The target is an SCP domain-containing protein from a flatworm (Platyhelminthes), possibly a single domain of it.

Target sequence: MPDLIWDINLAAKAQAWANRCPNGHDPDEARLTPPYKWVGQNWAVDADVAKAVRGWFDEYKNYDYQSNYCRAGMCGHYTQMVWATTTHLGCGVAACKYRGFDVANLVCNYGPGGNYEGKRPY

Starting nanobody (VHH), numbered sequentially along the chain: QVQLQESGGGLVQAGGSLRLSCAGSGRLSDSLAVAWFRQAPGKEREFVSSIFLDNGVKVYRDSVKGRFTIARDNAANAVYLQMNSLKPEDTAVYYCAALGRRSLQPYWGQGTQVTVSS

Co-folded model of the target and the binder:
């Protein structure tokens, strides 16, 4: 899988969302970033950011390529990470409180975005 | 690939201080984050602290908050963990890791032993 190229405009929008200490994704329209027609997003909260990113990738264990089906939980973080037509990445992070604990709120935006319904990531 | 080397570990009495250093073979600023982890014998590796290199955001494990401080020194291409008011339960091998921005995969150091005697 080719490495993604860091995009400061994707990162700026990701950072703006992270700063709100959100409990989920921003609306699709809010993260649109020229020149991309679609921007994908992975989002997580954890004190341990490496664990958060590993959790995104480890969804591959539940993804069945042949049927393009997610057998358990979620697979969308993994499929966006490996989406063949995605070329750029930008992430933001904020220190937030979650149930009284200090955590990182990590948002990564992907351009061009993936996870089109019915399409395989590769 | 960035290689990381921890230093500054050792034996210290409870209440004492140590400063750990994480130095990289490549520029640490090419990473999204640098973090410290620790692993005591028979236990799982646990997160201690992280610093995000674009904006300086720091996160601490609750049990070390107020006692440990993470900081970067761009001139030295290093990240430090200042550990004050050390307790015997802080005894562990301390590892640093860098989260690469291109693949978001961590690179790990080999670790440095911290032993806090009562």
């Amino acid at each position: 899988m080719p490495d993604l190229i860091w995009d400061i405009n994707l990162a700026a929008k990701a950072q703006a969302w992270a700063n709100r200490c959100p409990n989920g994704h921003d609306p699709d329209e809010a993260r649109l970033t020229p020149p991309y027609k679609w921007v994908g997003q992975n989002w997580a909260v954890d004190a341990d950011v490496a664990k958060a990113v590993r959790g995104w990738f480890d969804e591959y264990k539940n993804y069945d390529y042949q049927s393009n089906y997610c057998r358990a939980g979620m697979c969308g973080h993994y499929t966006q990470m490996v989406w063949a037509t995605t070329t750029h990445l930008g992430c933001g992070v904020a220190a937030c409180k979650y149930r009284g604990f200090d955590v990182a709120n990590l948002v990564c935006n992907y351009g061009p975005g993936g996870n089109y319904e019915g399409k395989r990531p590769y | 690939q960035v290689q990381l080397q921890e230093s500054g570990g050792g034996l210290v009495q409870a209440g004492g201080s140590l400063r750990l250093s994480c130095a990289g073979s490549g520029r640490l600023s090419d990473s999204l984050a640098v973090a410290w982890f620790r692993q005591a014998p028979g236990k799982e590796r646990e997160f201690v602290s992280s610093i995000f290199l674009d904006n300086g955001v720091k996160v601490y494990r609750d049990s070390v908050k107020g006692r440990f401080t993470i900081a970067r020194d761009n001139a030295a291409n290093a990240v430090y963990l200042q550990m004050n008011s050390l307790k015997p339960e802080d005894t562990a091998v301390y590892y640093c890791a860098a989260l690469g921005r291109r693949s978001l995969q961590p690179y790990w150091g080999q670790g440095t032993q911290v032993t806090v005697s009562s």

All structures and effects on binding described here were computed, and none was measured.

In trial 1, when Phe52Tyr, Asn55Ser and Arg102His were modeled together, the complex with the target was greatly destabilized. No reliable pose emerged. In the binder's CDR2, Phe52 had rested against the target's Val49, Val93 and Ala104, while Asn55 had hydrogen-bonded to the target's Gln15 and the backbone of Val93. Arg102, in CDR3, had lain against the target's Asp3. Tyrosine brought a hydroxyl to a nonpolar patch, serine may have been too short for asparagine's bonds, and histidine gave up a dependable positive charge. No single change could be blamed, and the starting design remained the parent.

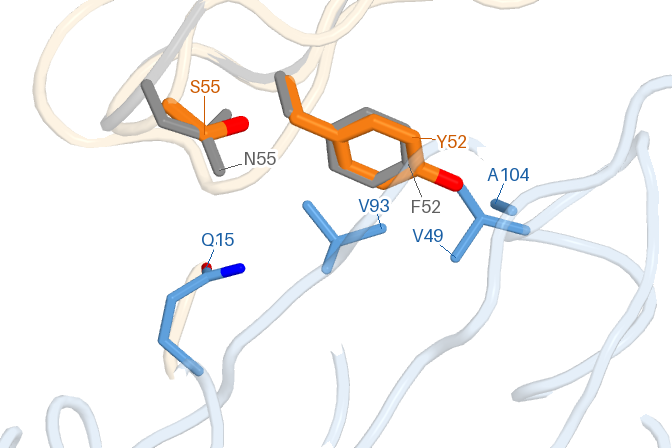
Phe52Tyr and Asn55Ser overlaid on the parent's pose near the target's Gln15, Val49, Val93 and Ala104, with old side chains gray, new ones orange and target residues blue. Only one of the repeated predictions is pictured each time, with dashes for its possible hydrogen bonds; the text goes by what most predictions agree on, which may be fewer bonds.

In trial 2, the Val59Met variant was predicted to bind the target more tightly than the parent. Valine at this CDR2 position had touched the target's Ala47, Val103 and Ala104. Methionine kept Val103 and Ala104 and traded Ala47 for Ala95, suggesting that a longer, flexible, nonpolar chain fitted better across these strand residues. Elsewhere, the binder's Lys65 no longer sat near the like-charged Lys97 of the target, and the binder's Gln105 met the target's Met1. Either shift could have contributed. Val59Met was carried forward.

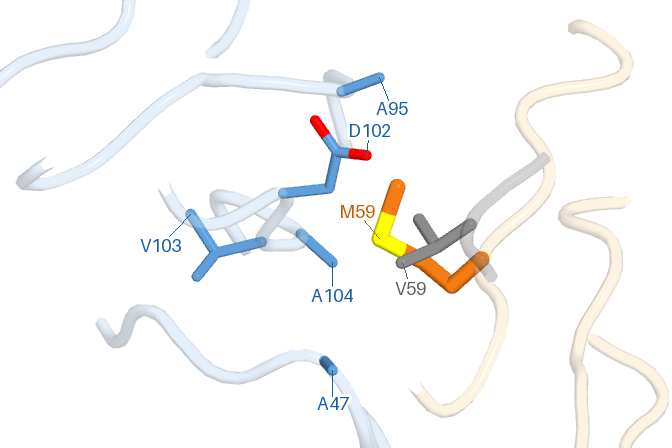
Val59Met with the target's Ala47, Ala95, Asp102, Val103 and Ala104.

In trial 3, the Arg101Tyr variant, modeled with the target, appeared to be a much weaker binder. Arg101 in CDR3 had lain against Trp6, in a loop near the target's N-terminus, and with tyrosine the binder could not be placed with confidence. Arginine can lay its flexible chain and positive charge over a tryptophan ring, an arrangement that a stiff, neutral side chain may not have reproduced. The change was dropped.

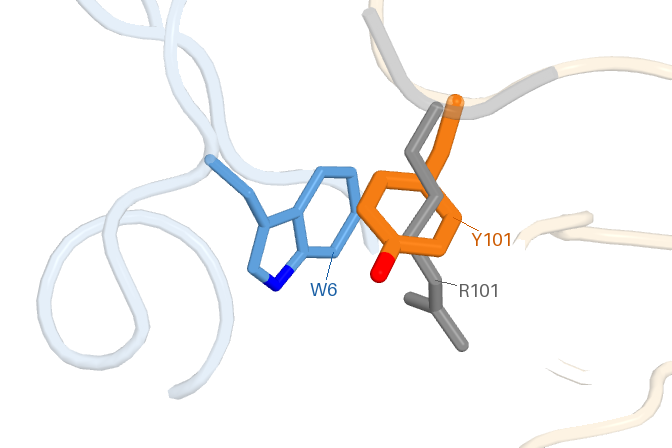
Arg101Tyr beside the target's Trp6.

In trial 4, I judged Arg102Val a predicted winner for binding the target. In the parent, this CDR3 arginine had packed against the target's Asp3 and formed a salt bridge with it, and its backbone had hydrogen-bonded to that of the target's Leu4. Valine instead nestled against Leu4 and Trp6. The gain came even though the binder's Leu32 and Gln105 lost their respective contacts with the target's Cys91 and Met1. Exposed salt bridges often contribute little because water competes for both charges, so covering nonpolar surface was probably worth more. Arg102Val joined Val59Met in the parent.

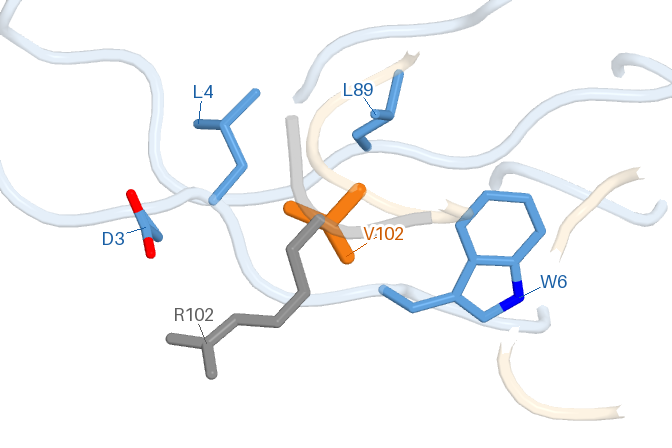
Arg102Val with the target's Asp3, Leu4, Trp6 and Leu89.

In trial 5, introducing Leu32Phe, Phe52Asn and Asn55Val into the binder sharply decreased its predicted affinity. The variant had no trustworthy pose. Leu32 in CDR1 had only grazed the target's Trp6, Cys91 and Leu106. In CDR2, the changes replaced the ring covering the target's Val49, Val93 and Ala104 with a small polar group, and replaced the hydrogen-bonding amide at 55 with hydrocarbon. Both looked like chemical mismatches, but their effects could not be separated from each other or from the added bulk at 32. The parent stood.

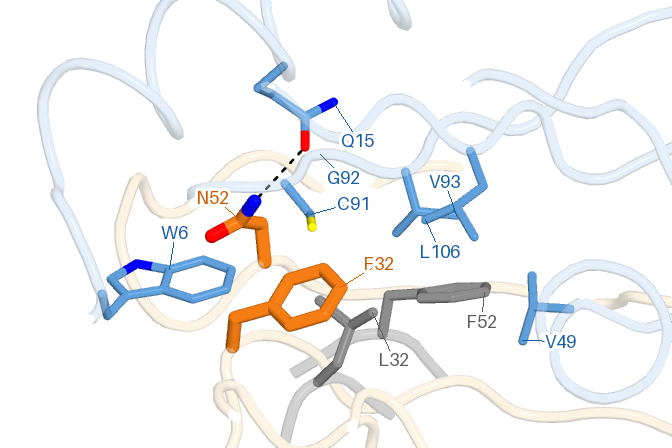
Leu32Phe and Phe52Asn with the target's Trp6, Gln15, Val49, Cys91, Gly92, Val93 and Leu106.

In trial 6, once Asp54Asn, Asn55Phe and Leu104Ser were introduced, the modeled interaction weakened severely. The binder's placement became uncertain. Asp54 in CDR2 had merely brushed the target's Trp6, but the other positions had clearer roles. Phenylalanine could not make Asn55's hydrogen bonds, and serine removed the CDR3 leucine that had packed against the target's Val53 and Leu89. Either loss might have been enough, and none of the changes was kept.

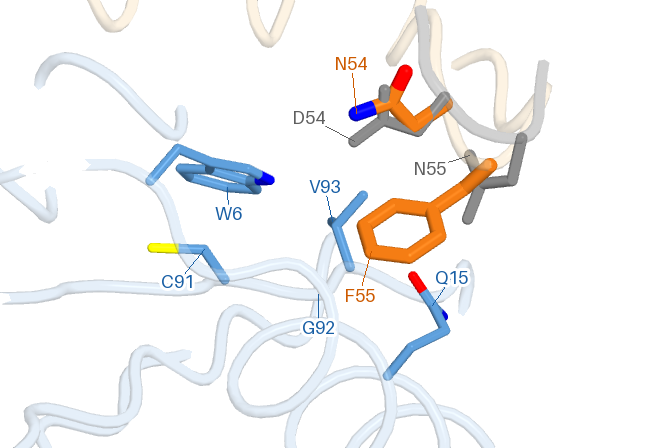
Asn55Phe and Asp54Asn overlaid on the parent's pose, with the target's Trp6, Gln15, Cys91, Gly92 and Val93.

In trial 7, when Asp30Gly was modeled, the complex was essentially unaffected. Neither residue at this CDR1 position made a lasting contact with the target, which probably explained why removing a charge and freeing the backbone mattered so little. The parent kept Asp30.

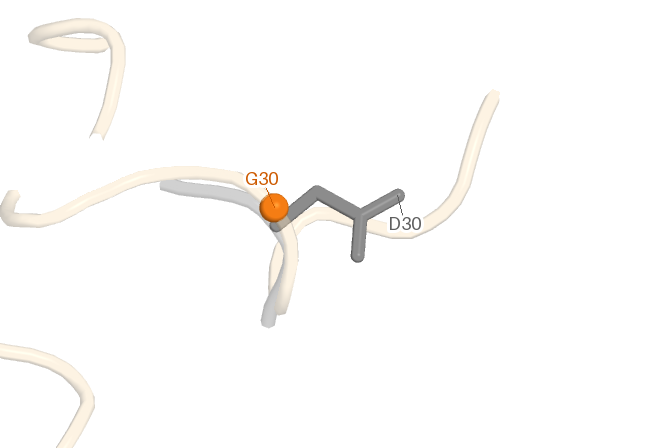
Asp30Gly, with no target residue close enough to be drawn.

In trial 8, the Pro106Ala variant was predicted to bind about as tightly as the parent. Neither proline nor alanine at this CDR3 position engaged the target consistently. The binder's nearby Leu104 picked up a contact with the target's Met81, perhaps because the loop relaxed, but this brought no clear benefit. Pro106 stayed.

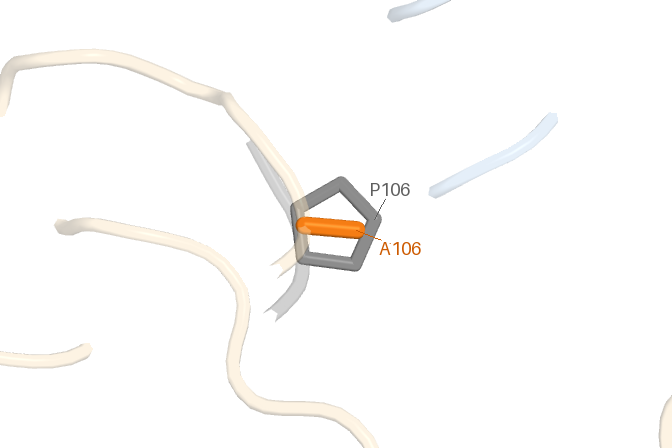
Pro106Ala, with no target residue near enough to appear.

In trial 9, the Met59Val variant looked like a weaker binder in the model. Restoring the original valine kept the contacts with the target's Val103 and Ala104 and exchanged Ala95 for Ala47 again. The binder's Leu99 gained a contact with the target's Val49, and its Val102 one with the target's Leu89, but these did not compensate. Methionine had now been preferred with either arginine or valine at binder position 102, supporting the idea that its reach mattered. It was retained.

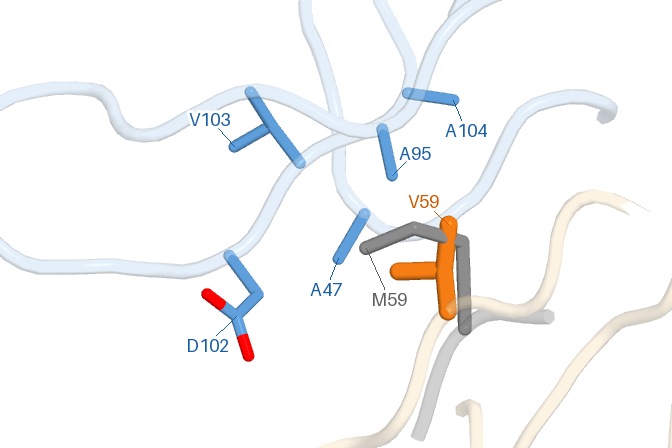
Met59Val with the target's Ala47, Ala95, Asp102, Val103 and Ala104.

In trial 10, I counted Asn55Ile a heavy loser for predicted binding. It yielded no dependable pose. The earlier changes at this CDR2 position had come with others, whereas this one showed that replacing Asn55 alone could undo the modeled complex. Isoleucine's side chain could bond to neither the target's Gln15 nor the backbone of Val93, and may have shut those polar groups away from water as well. The parent kept its asparagine.

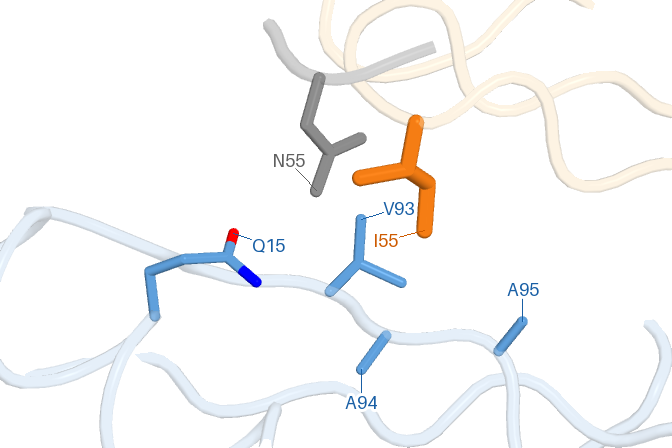
Asn55Ile with the target's Gln15, Val93, Ala94 and Ala95.

In trial 11, introducing Leu104Lys greatly decreased the binder's computed affinity. Leucine at this CDR3 position had packed against the target's Val53 and Leu89, whereas lysine lay against the target's Phe57 and Met81. The side chain still found contacts, but it carried a charge into nonpolar surroundings and formed no salt bridge. The cost of stripping water from that charge was a likely reason for the loss, and the change was discarded.

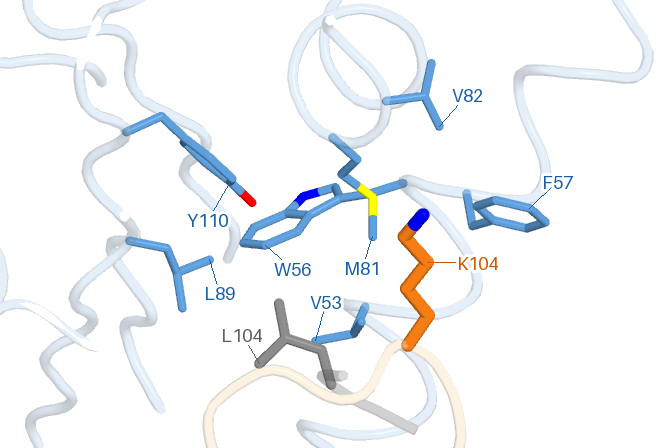
Leu104Lys with the target's Val53, Trp56, Phe57, Met81, Val82, Leu89 and Tyr110.

In trial 12, once Leu32Arg was introduced, the predicted interaction became far weaker. No convincing pose remained. Leucine's slight contacts with the target's Trp6, Cys91 and Leu106 did not by themselves explain so large an effect. Arginine may have been too long or too polar for that space, or leucine may have helped hold the binder's loops in shape. Leu32 was kept.

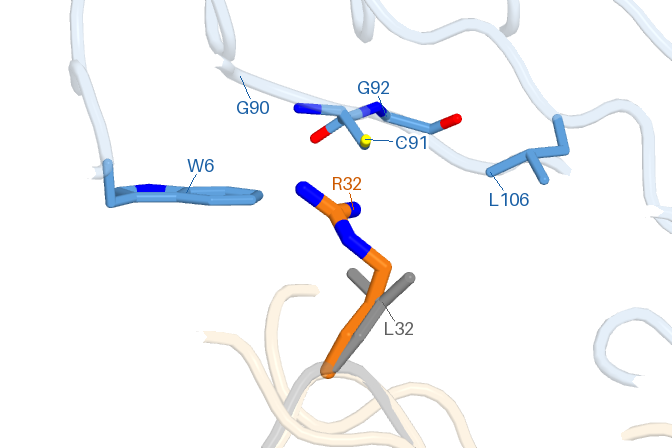
Leu32Arg overlaid on the parent's pose, with the target's Trp6, Gly90, Cys91, Gly92 and Leu106.

In trial 13, when Asn55Leu was modeled, the complex was strongly destabilized. Its pose was again unreliable. Leucine is close to asparagine in size and branches at the same carbon, so this was a fairer test of polarity than isoleucine had been. The result pointed to the amide's hydrogen bonds with the target's Gln15 and Val93 backbone as the feature that mattered. The parent was unchanged.

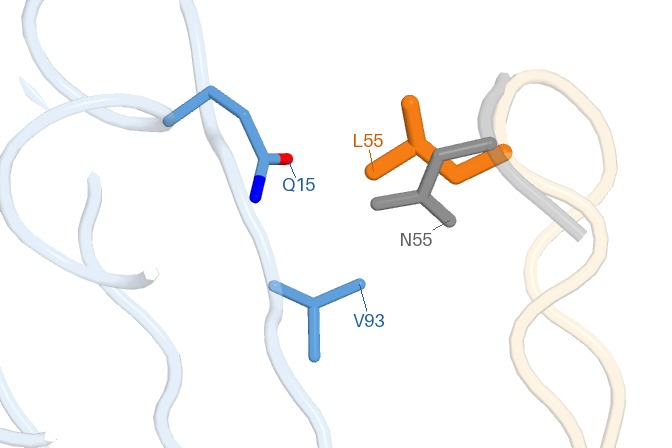
Asn55Leu beside the target's Gln15 and Val93.

In trial 14, the Met59Lys variant was predicted to bind far less tightly than the parent. The binder no longer settled into a credible position. Lysine is long and flexible like methionine, but ends in a charge that was probably unwelcome against the target's Ala95, Val103 and Ala104. Taken with the valine trials, this suggested that length helped here only if the chain stayed nonpolar. Met59 remained.

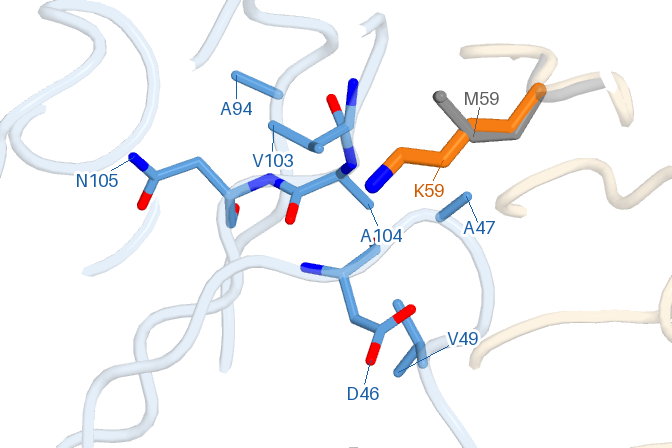
Met59Lys overlaid on the parent's pose, with the target's Asp46, Ala47, Val49, Ala94, Val103, Ala104 and Asn105.

In trial 15, the modeled Arg101Phe variant was seemingly a much weaker binder. Like the tyrosine variant, it lacked a well-defined pose, so tyrosine's hydroxyl was unlikely to have been the whole problem. Both rings removed arginine's charge and flexibility from beside the target's Trp6, and these trials could not tell which property counted more. Arg101 was retained.

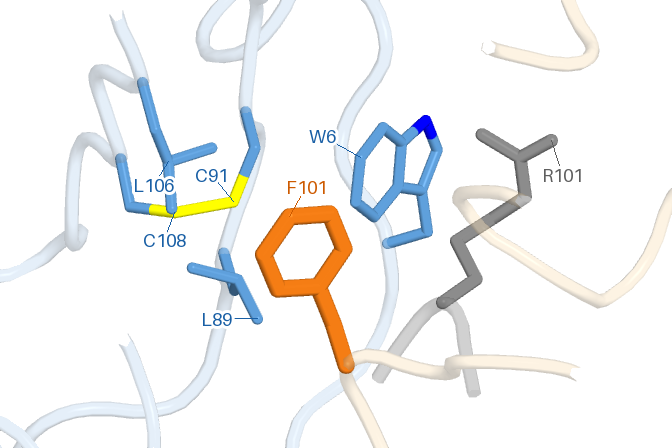
Arg101Phe overlaid on the parent's pose, with the target's Trp6, Leu89, Cys91, Leu106 and Cys108.

In trial 16, I rated the combination of Ser31Tyr, Leu53Met and Leu104Phe a predicted winner. Binder positions 31 in CDR1 and 53 in CDR2 had no steady contact with the target before or after. At 104, leucine had touched the target's Val53 and Leu89, while phenylalanine kept Val53 and reached Trp56, Met81, Cys91 and Cys108. The binder's Val102 now covered the target's Leu89. A larger nonpolar ring filling the space between the target's helices and strands was a plausible explanation, and consistent with the lysine result. Leu104Phe was never tried alone, however, so indirect help from the other changes could not be excluded. All three were carried forward.

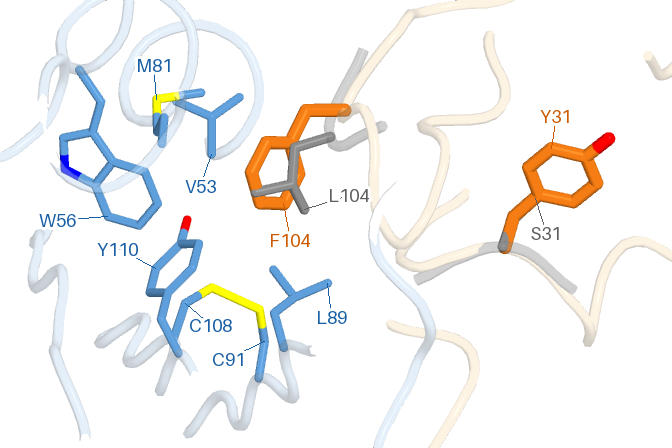
Leu104Phe and Ser31Tyr, with the target's Val53, Trp56, Met81, Leu89, Cys91, Cys108 and Tyr110.

That variant was the best design overall. It carried Ser31Tyr, Leu53Met, Val59Met, Arg102Val and Leu104Phe, had a confidently modeled interface, and was predicted to bind far better than the starting nanobody.

Final sequence: QVQLQESGGGLVQAGGSLRLSCAGSGRLSDYLAVAWFRQAPGKEREFVSSIFMDNGVKMYRDSVKGRFTIARDNAANAVYLQMNSLKPEDTAVYYCAALGRVSFQPYWGQGTQVTVSS

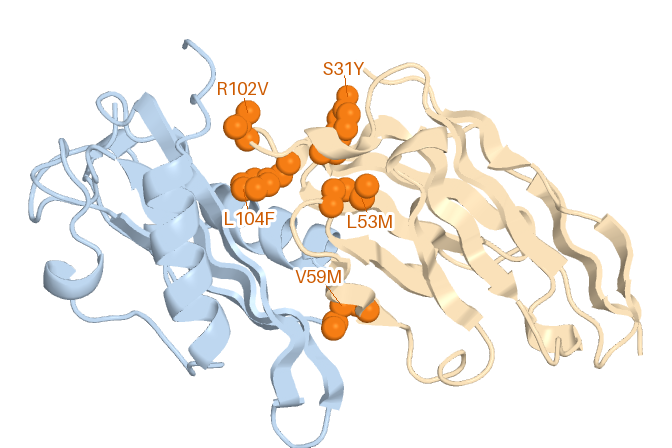
The whole final complex, with the target pale blue, the binder pale orange and the side chains that differ from the start shown as orange spheres.

For this target, the predictions favored broad nonpolar packing around a polar anchor. That anchor was the binder's Asn55, whose amide bonded to the target's Gln15 and Val93 backbone. Around it in CDR2, they favored a long nonpolar chain at 59, with methionine over the target's Ala95, Val103 and Ala104. Phe52 covered the target's Val49, Val93 and Ala104, though it was only ever changed alongside other residues. In CDR3, they favored arginine at 101 against the target's Trp6, a compact nonpolar residue at 102 against Leu4, Trp6 and Leu89, and probably a large nonpolar ring at 104 against Val53, Trp56, Met81, Cys91 and Cys108. The binder's Phe47, Val57 and Leu99, and the salt bridge from its Lys65 to the target's Asp102, completed the interface but went untested. The predictions argued against lysine at binder positions 59 or 104, arginine at 32, hydrocarbon side chains at 55, and phenylalanine or tyrosine at 101, while the changes tried at 30 and 106, away from the target, offered no gain.